Design review of a minibinder against ribosomal protein bS16

The target was bS16, a protein of the small subunit of the bacterial ribosome. The site combined a helical stretch of the target with neighbouring strands and loops, and it presented both nonpolar and positively charged side chains.

Target sequence: MVKIRLARRGRHKRPFYRIVVADSRAPRDGRFIEVLGTYDPLADASGVRLDMGRAEGWLKQGAQTTATVKQLLKRAGLGAAPQGG

Starting binder, 82 residues: PSLREKLEHVLRRFRRGELNAAEAAFAIIDVMEAFSGKHPRVPEDFSRAFSRLLTLADMNVSHEYHGRGMRSIVEDFLRAAQ

Co-folded model of the target and the binder:
Amino acid sequence: MVKIRLARRGRHKRPFYRIVVADSRAPRDGRFIEVLGTYDPLADASGVRLDMGRAEGWLKQGAQTTATVKQLLKRAGLGAAPQGG
Amino acid sequence: PSLREKLEHVLRRFRRGELNAAEAAFAIIDVMEAFSGKHPRVPEDFSRAFSRLLTLADMNVSHEYHGRGMRSIVEDFLRAAQ
Repeated sequence: MVKIRLARRGRHKRPFYRIVVADSRAPRDGRFIEVLGTYDPLADASGVRLDMGRAEGWLKQGAQTTATVKQLLKRAGLGAAPQGG
Repeated sequence: PSLREKLEHVLRRFRRGELNAAEAAFAIIDVMEAFSGKHPRVPEDFSRAFSRLLTLADMNVSHEYHGRGMRSIVEDFLRAAQ
């Protein structure tokens, strides 16, 4: 059972998160299976850099998402973006 | 509208059930980010508020707990911004 979640990259310096796939049984600060992208709210665009193909692949396999990841993807339009793009 | 007024608007929408916790957290982040963009002295406060909001929004807790937590975070940020 796997989950797509945000993982903190820094402490107090600057908001920056990785978007990762992890086993839901693994410790939160432990190993993760794969890094799908990053979220930087101070970036010029949406602040989300994401490998859509790999993210969609995990979701089709039944990966769950945390509430913040779900909302982040919705706001960034990543699920609505053209698939060939 | 002032920074406080914008943040209070989001908290009110959350209390009314118009926003879920993740929606409200990101709406608060948007307001704080816009203010912090000029950031002479708030980038650490924004970073802290940002992390706290995301952590809170993912907690499996009551609507009221989410509301109290977001208000606490908002008030801490407002104190630092003034």

All structures were computed, and the effect of each edit was inferred from a predicted interface, with nothing measured.

The first design carried F26Y in helix 2, where the binder's Phe26 lay against target Tyr39, Thr68, Gln71, Leu72 and Arg75. Introducing this edit sharply decreased predicted affinity relative to the start. No reliable bound arrangement emerged, possibly because the enclosed site could not accommodate a hydroxyl at the tip of the ring.

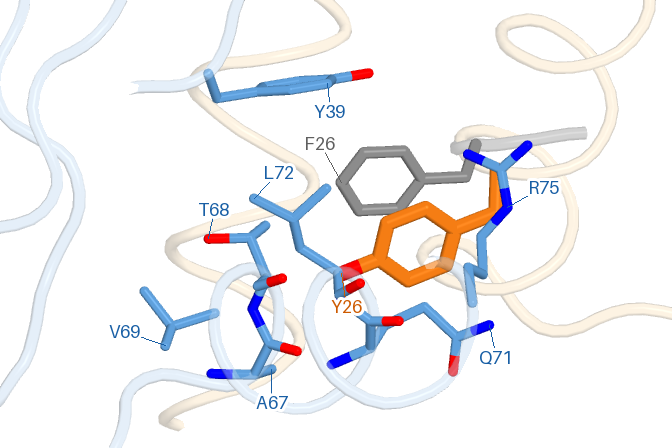
F26Y overlaid on the earlier pose, with the old side chain gray, the new one orange and target residues, including Tyr39, Thr68 and Leu72, blue. The close-ups each come from a single predicted structure, whose polar contacts are dashed; the description keeps to bonds found in a majority of the models.

P43M replaced a proline in the binder's helix 3 that only grazed target Lys13. With this edit, the binder was predicted to be a tighter partner, and it became the best design so far. Met43 rested against target Leu42, suggesting that a longer, flexible side chain reached nonpolar surface that proline had missed.

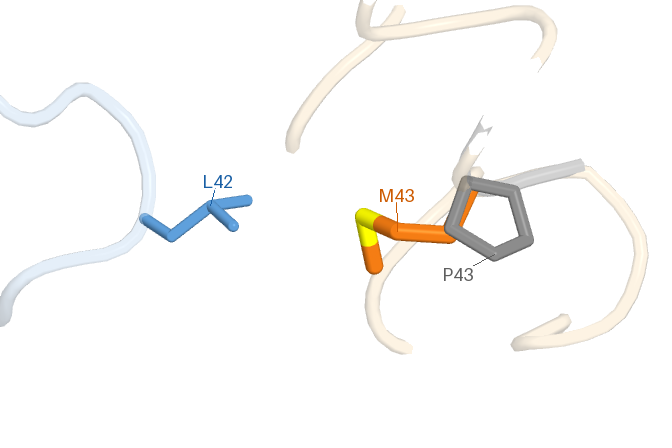
P43M beside target Leu42.

M43W exchanged that methionine, with its contact to target Leu42, for tryptophan. Predicted affinity was lower than for the best design so far, so Met43 stayed. Tryptophan also touched Leu42, and the contacts alone did not explain the loss.

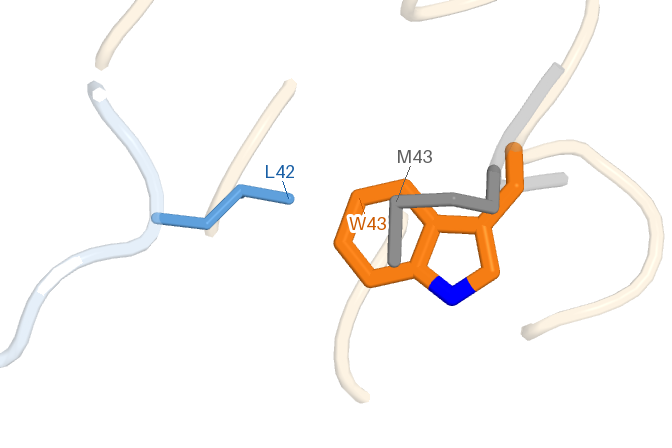
M43W beside target Leu42.

D30G removed a helix 2 aspartate that formed a salt bridge with target Arg75. When it was introduced, modelled binding weakened, and Asp30 was kept. Glycine made no lasting contact with the target. The cost may have come from losing a polar side chain beside the arginine, or from loosening the helix at this point.

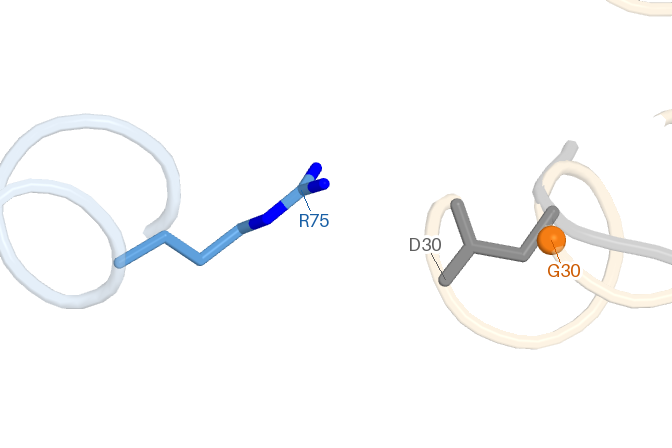
D30G with target Arg75.

F26E put glutamate in place of the binder ring that touched target Tyr39, Thr68, Gln71, Leu72 and Arg75. The edit greatly decreased predicted affinity and was dropped. The binder could not be placed with confidence, probably because burying a charge among these residues cost more than any attraction to Arg75 could repay.

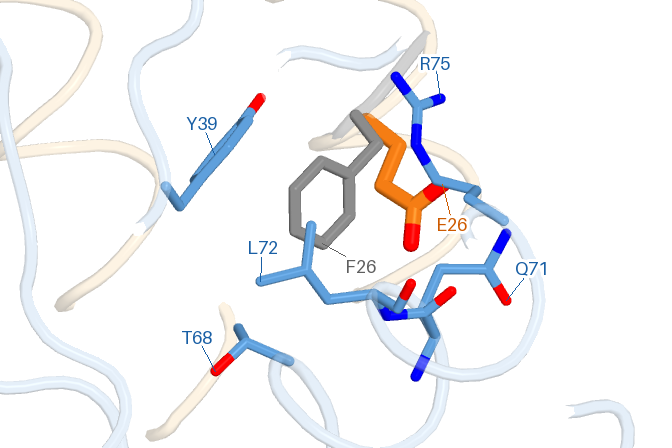
F26E overlaid on the earlier pose, among target Tyr39, Thr68, Gln71, Leu72 and Arg75.

L54T altered a helix 3 leucine that sat against target Tyr17 and Thr68. The resulting binder was expected to be a looser partner, so Leu54 remained. Threonine touched target Leu6 and Thr68 and hydrogen-bonded to Arg28, while the binder's Phe26 lost target Tyr39 and other contacts shifted. The new interactions apparently did not make up for leucine's nonpolar bulk against Tyr17.

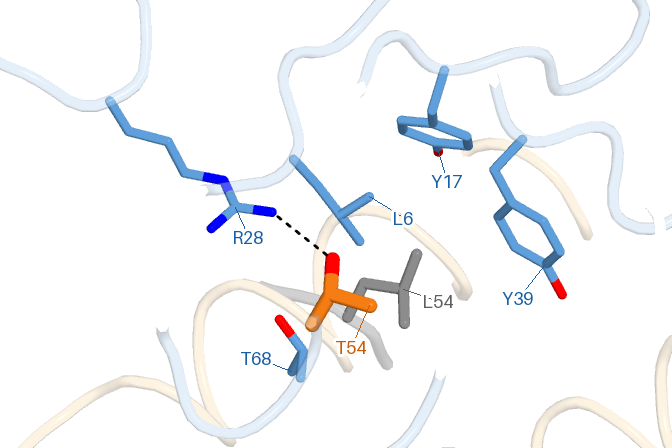
L54T with target Leu6, Tyr17, Arg28, Tyr39 and Thr68.

F50V shortened a helix 3 residue whose ring contacted target Pro15, Tyr17, Tyr39 and Pro41. Predicted affinity was far higher than for the best design so far, and the edit was carried forward with P43M. Valine touched only Tyr17. Elsewhere, binder Ser51 gained a backbone hydrogen bond with that tyrosine and binder Glu33 reached target Leu42, although binder Phe26 lost target Arg75. The large ring may have crowded the interface, so that a smaller side chain let the helix settle better despite touching less itself.

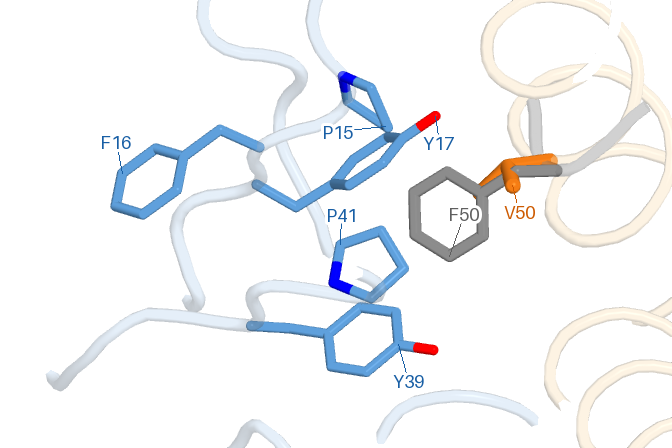
F50V with target Pro15, Tyr17, Tyr39 and Pro41.

F26A cut the binder's Phe26, now against target Tyr39, Thr68, Gln71 and Leu72, back to a methyl group. Computed binding was severely weakened, and the edit was set aside. No dependable complex was obtained, and alanine presumably left the ring's space unfilled.

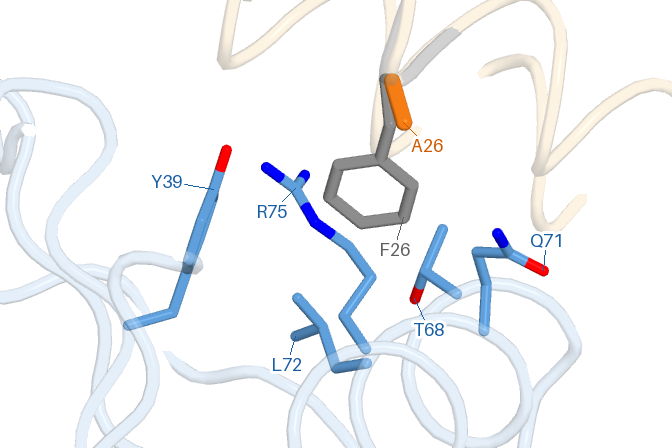
F26A overlaid on the earlier pose, with target Tyr39, Thr68, Gln71, Leu72 and Arg75.

S51Q lengthened the helix 3 serine that shared a backbone hydrogen bond with target Tyr17. Introducing it left predicted affinity about the same, and Ser51 stayed. Glutamine also hydrogen-bonded to Tyr17, and binder Phe46 picked up target Pro41. One polar contact seemed to have stood in for another.

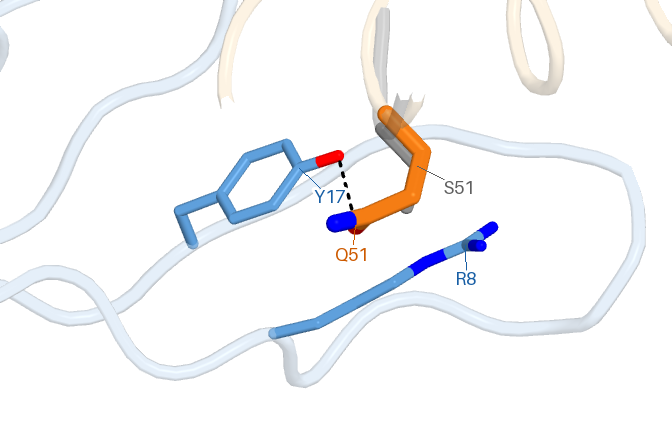
S51Q with target Arg8 and Tyr17.

D58G removed a helix 3 aspartate that nestled against target Thr66 and Thr68, hydrogen-bonding to the backbone of Ala67 and Thr68 and to the Thr68 side chain. This binder was predicted to be a much looser partner and was not kept. Its placement on the target became uncertain. A carboxylate suits the exposed backbone NH groups at the start of a helix, and Asp58 probably capped the target's helix in a way glycine could not.

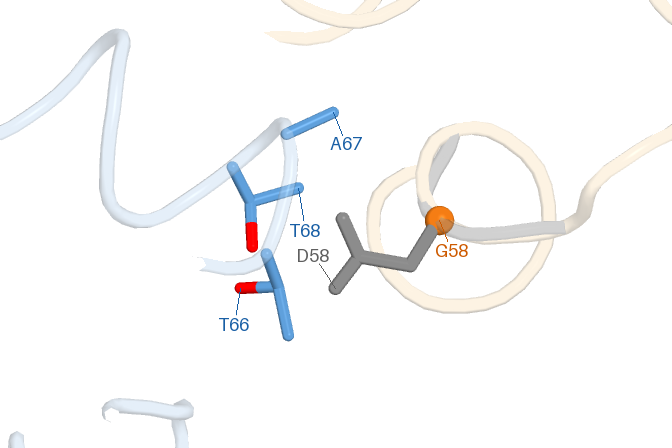
D58G overlaid on the earlier pose, beside target Thr66, Ala67 and Thr68.

E33G took away a helix 2 glutamate that leaned on target Leu42. Predicted affinity was higher, and the edit joined P43M and F50V in the best design so far. Glycine only brushed target Pro41 and Leu42, but binder Ile29 and Phe46 both gained contact with Pro41, and binder Phe26 recovered target Arg75. Clearing a charged side chain from beside this nonpolar loop likely let its neighbours approach more closely.

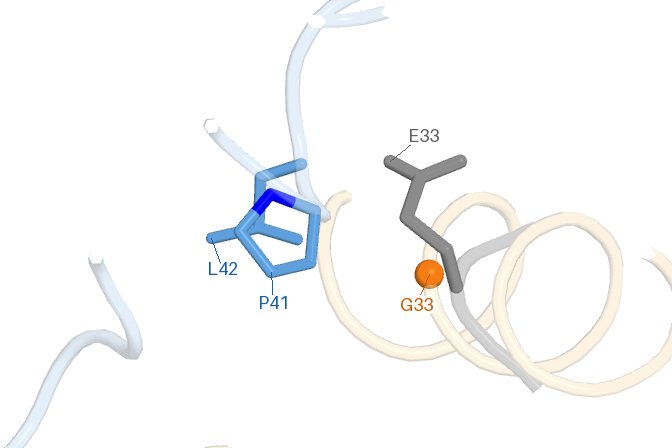
E33G with target Pro41 and Leu42.

H63Y changed a helix 4 histidine that had no persistent contact with the target. Modelled binding was essentially unchanged, and His63 was retained. Tyrosine did not engage the target either, as would be expected outside the interface.

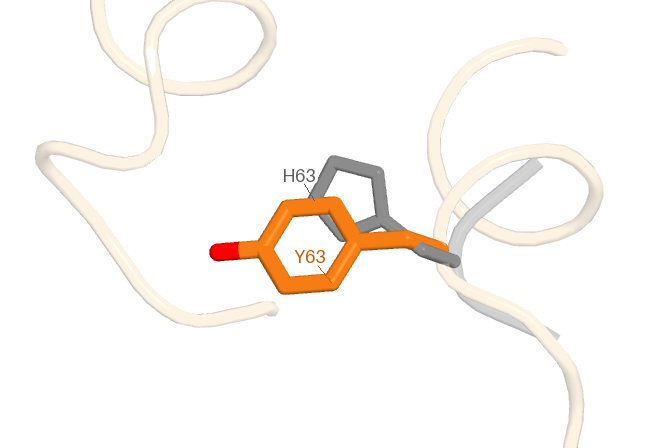
H63Y, with no target residue near enough to be drawn.

E23T replaced a helix 2 glutamate that was salt-bridged to target Lys74. The edit left predicted affinity roughly where it was and was not adopted. Threonine hydrogen-bonded to target Gln71 instead. Either that bond compensated, or the salt bridge had contributed little.

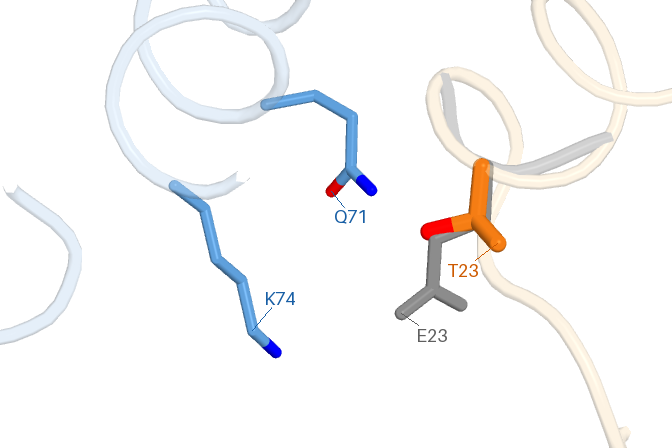
E23T with target Gln71 and Lys74.

F26D placed aspartate where the binder's ring met target Tyr39, Thr68, Gln71, Leu72 and Arg75. The prediction was for a far looser partner, so Phe26 stayed. As with glutamate, no trustworthy complex resulted, which again suggested that an acidic group could not replace the ring's nonpolar packing.

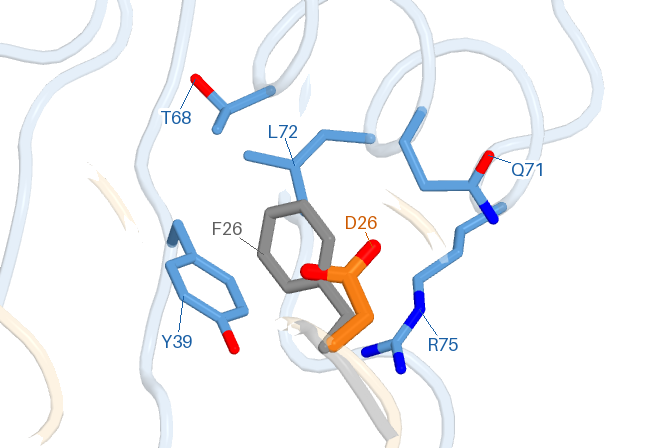
F26D overlaid on the earlier pose, among target Tyr39, Thr68, Gln71, Leu72 and Arg75.

A22Y enlarged a helix 2 alanine that touched target Ala67. Against the best design so far, computed affinity was lower, and Ala22 remained. Tyrosine reached target Ala67 and Gln71, while the salt bridge from binder Glu23 to target Lys74 disappeared. Since E23T had given up that bridge without evident cost, crowding by the ring was the likelier cause.

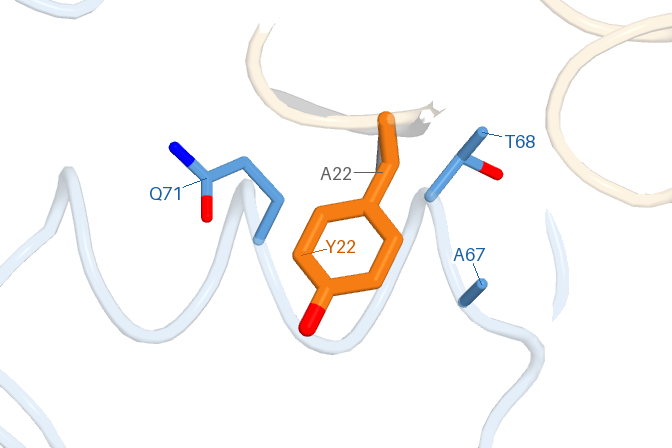
A22Y with target Ala67, Thr68 and Gln71.

D58L substituted leucine for the binder aspartate that touched target Thr66 and hydrogen-bonded to Ala67 and Thr68. When it was introduced, predicted binding weakened drastically, and the edit was discarded. The binder had no well-defined position on the target. Leucine supplied bulk but no side-chain hydrogen bonds, so together with D58G it pointed to those bonds as the aspartate's main contribution.

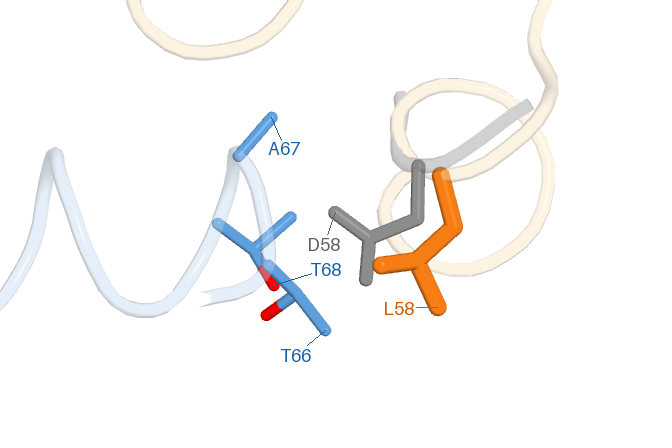
D58L overlaid on the earlier pose, beside target Thr66, Ala67 and Thr68.

S51T added a methyl group to binder Ser51, which by then hydrogen-bonded to target Arg8 alongside its backbone bond with Tyr17. The edit made little difference to predicted affinity, and serine was kept. Threonine bonded to both residues, consistent with a position that accepted several neutral polar side chains.

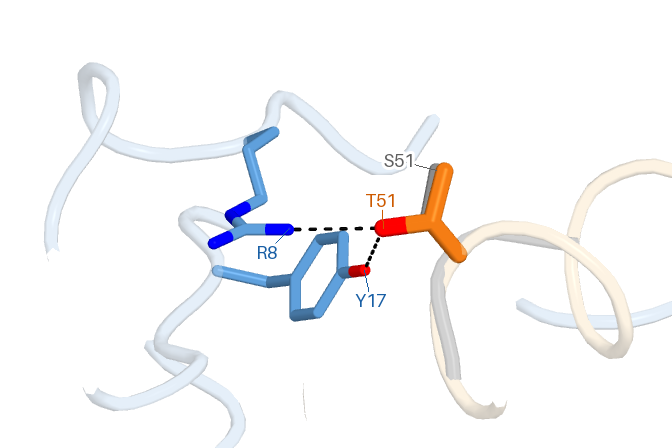
S51T with target Arg8 and Tyr17.

F26W enlarged the binder ring seated among target Tyr39, Thr68, Gln71, Leu72 and Arg75. This binder was modelled as a looser partner and was not carried forward, though the loss was smaller than for the other edits here. Tryptophan kept those contacts, reached target Leu6 and hydrogen-bonded to the Thr68 backbone. Among other shifts, however, binder Ile29 and Val50 both lost target Pro41. The larger ring seemed to fit at the expense of packing elsewhere.

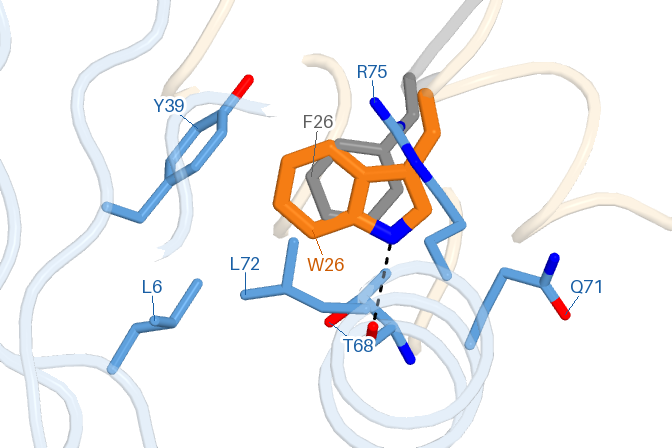
F26W with target Leu6, Tyr39, Thr68, Gln71, Leu72 and Arg75.

D30N neutralised the binder aspartate paired with target Arg75. Predicted affinity was similar to that of the best design so far, which kept Asp30. Asparagine only skimmed Arg75, and the bridge from binder Glu23 to target Lys74 also lapsed. The earlier cost of D30G therefore probably reflected the missing side chain or added flexibility more than the missing charge.

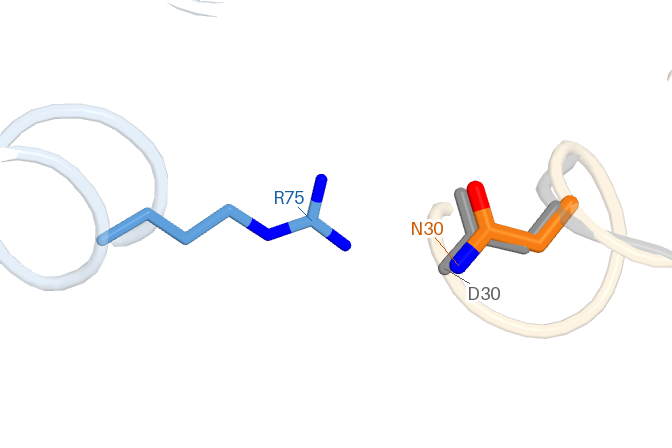
D30N with target Arg75.

The best design overall combined E33G, P43M and F50V. It was predicted to bind far better than the start, and its interface was modelled with confidence.

Final binder sequence: PSLREKLEHVLRRFRRGELNAAEAAFAIIDVMGAFSGKHPRVMEDFSRAVSRLLTLADMNVSHEYHGRGMRSIVEDFLRAAQ

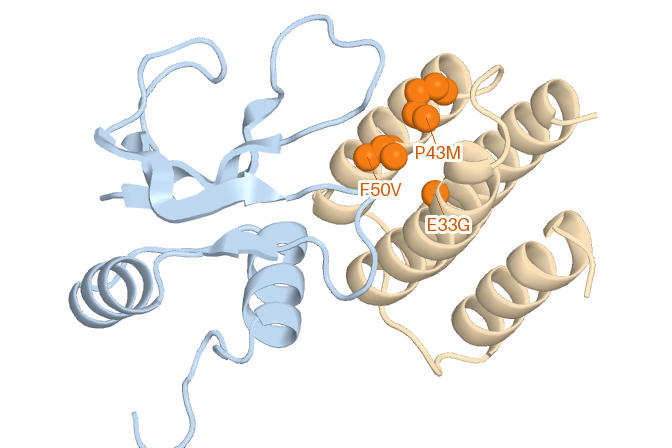
The final complex, with the target pale blue, the binder pale orange and the E33G, P43M and F50V sites as orange spheres.

Taken together, the predictions favored a binder built around Phe26 and Asp58. Phenylalanine suited the site formed by target Tyr39, Thr68, Gln71, Leu72 and Arg75, where tryptophan fared worse and tyrosine, alanine and both acids far worse. Aspartate supplied hydrogen bonds to target Ala67 and Thr68, and neither glycine nor leucine could replace it.

Around these anchors, the predictions favored moderately sized nonpolar side chains on the binder: Leu54 and Val50 against target Tyr17, and Met43 against target Leu42. They also favored little bulk at binder positions 22 and 33, and a polar side chain over glycine at 30. Binder position 51 accepted serine, threonine or glutamine, and neither salt bridge appeared essential. The choices to avoid were large rings at binder positions 22, 43 and 50, proline at 43, glutamate at 33 and threonine at 54. A side chain that touched more of the target often fared worse than a smaller one that seemed to leave its neighbours room to pack.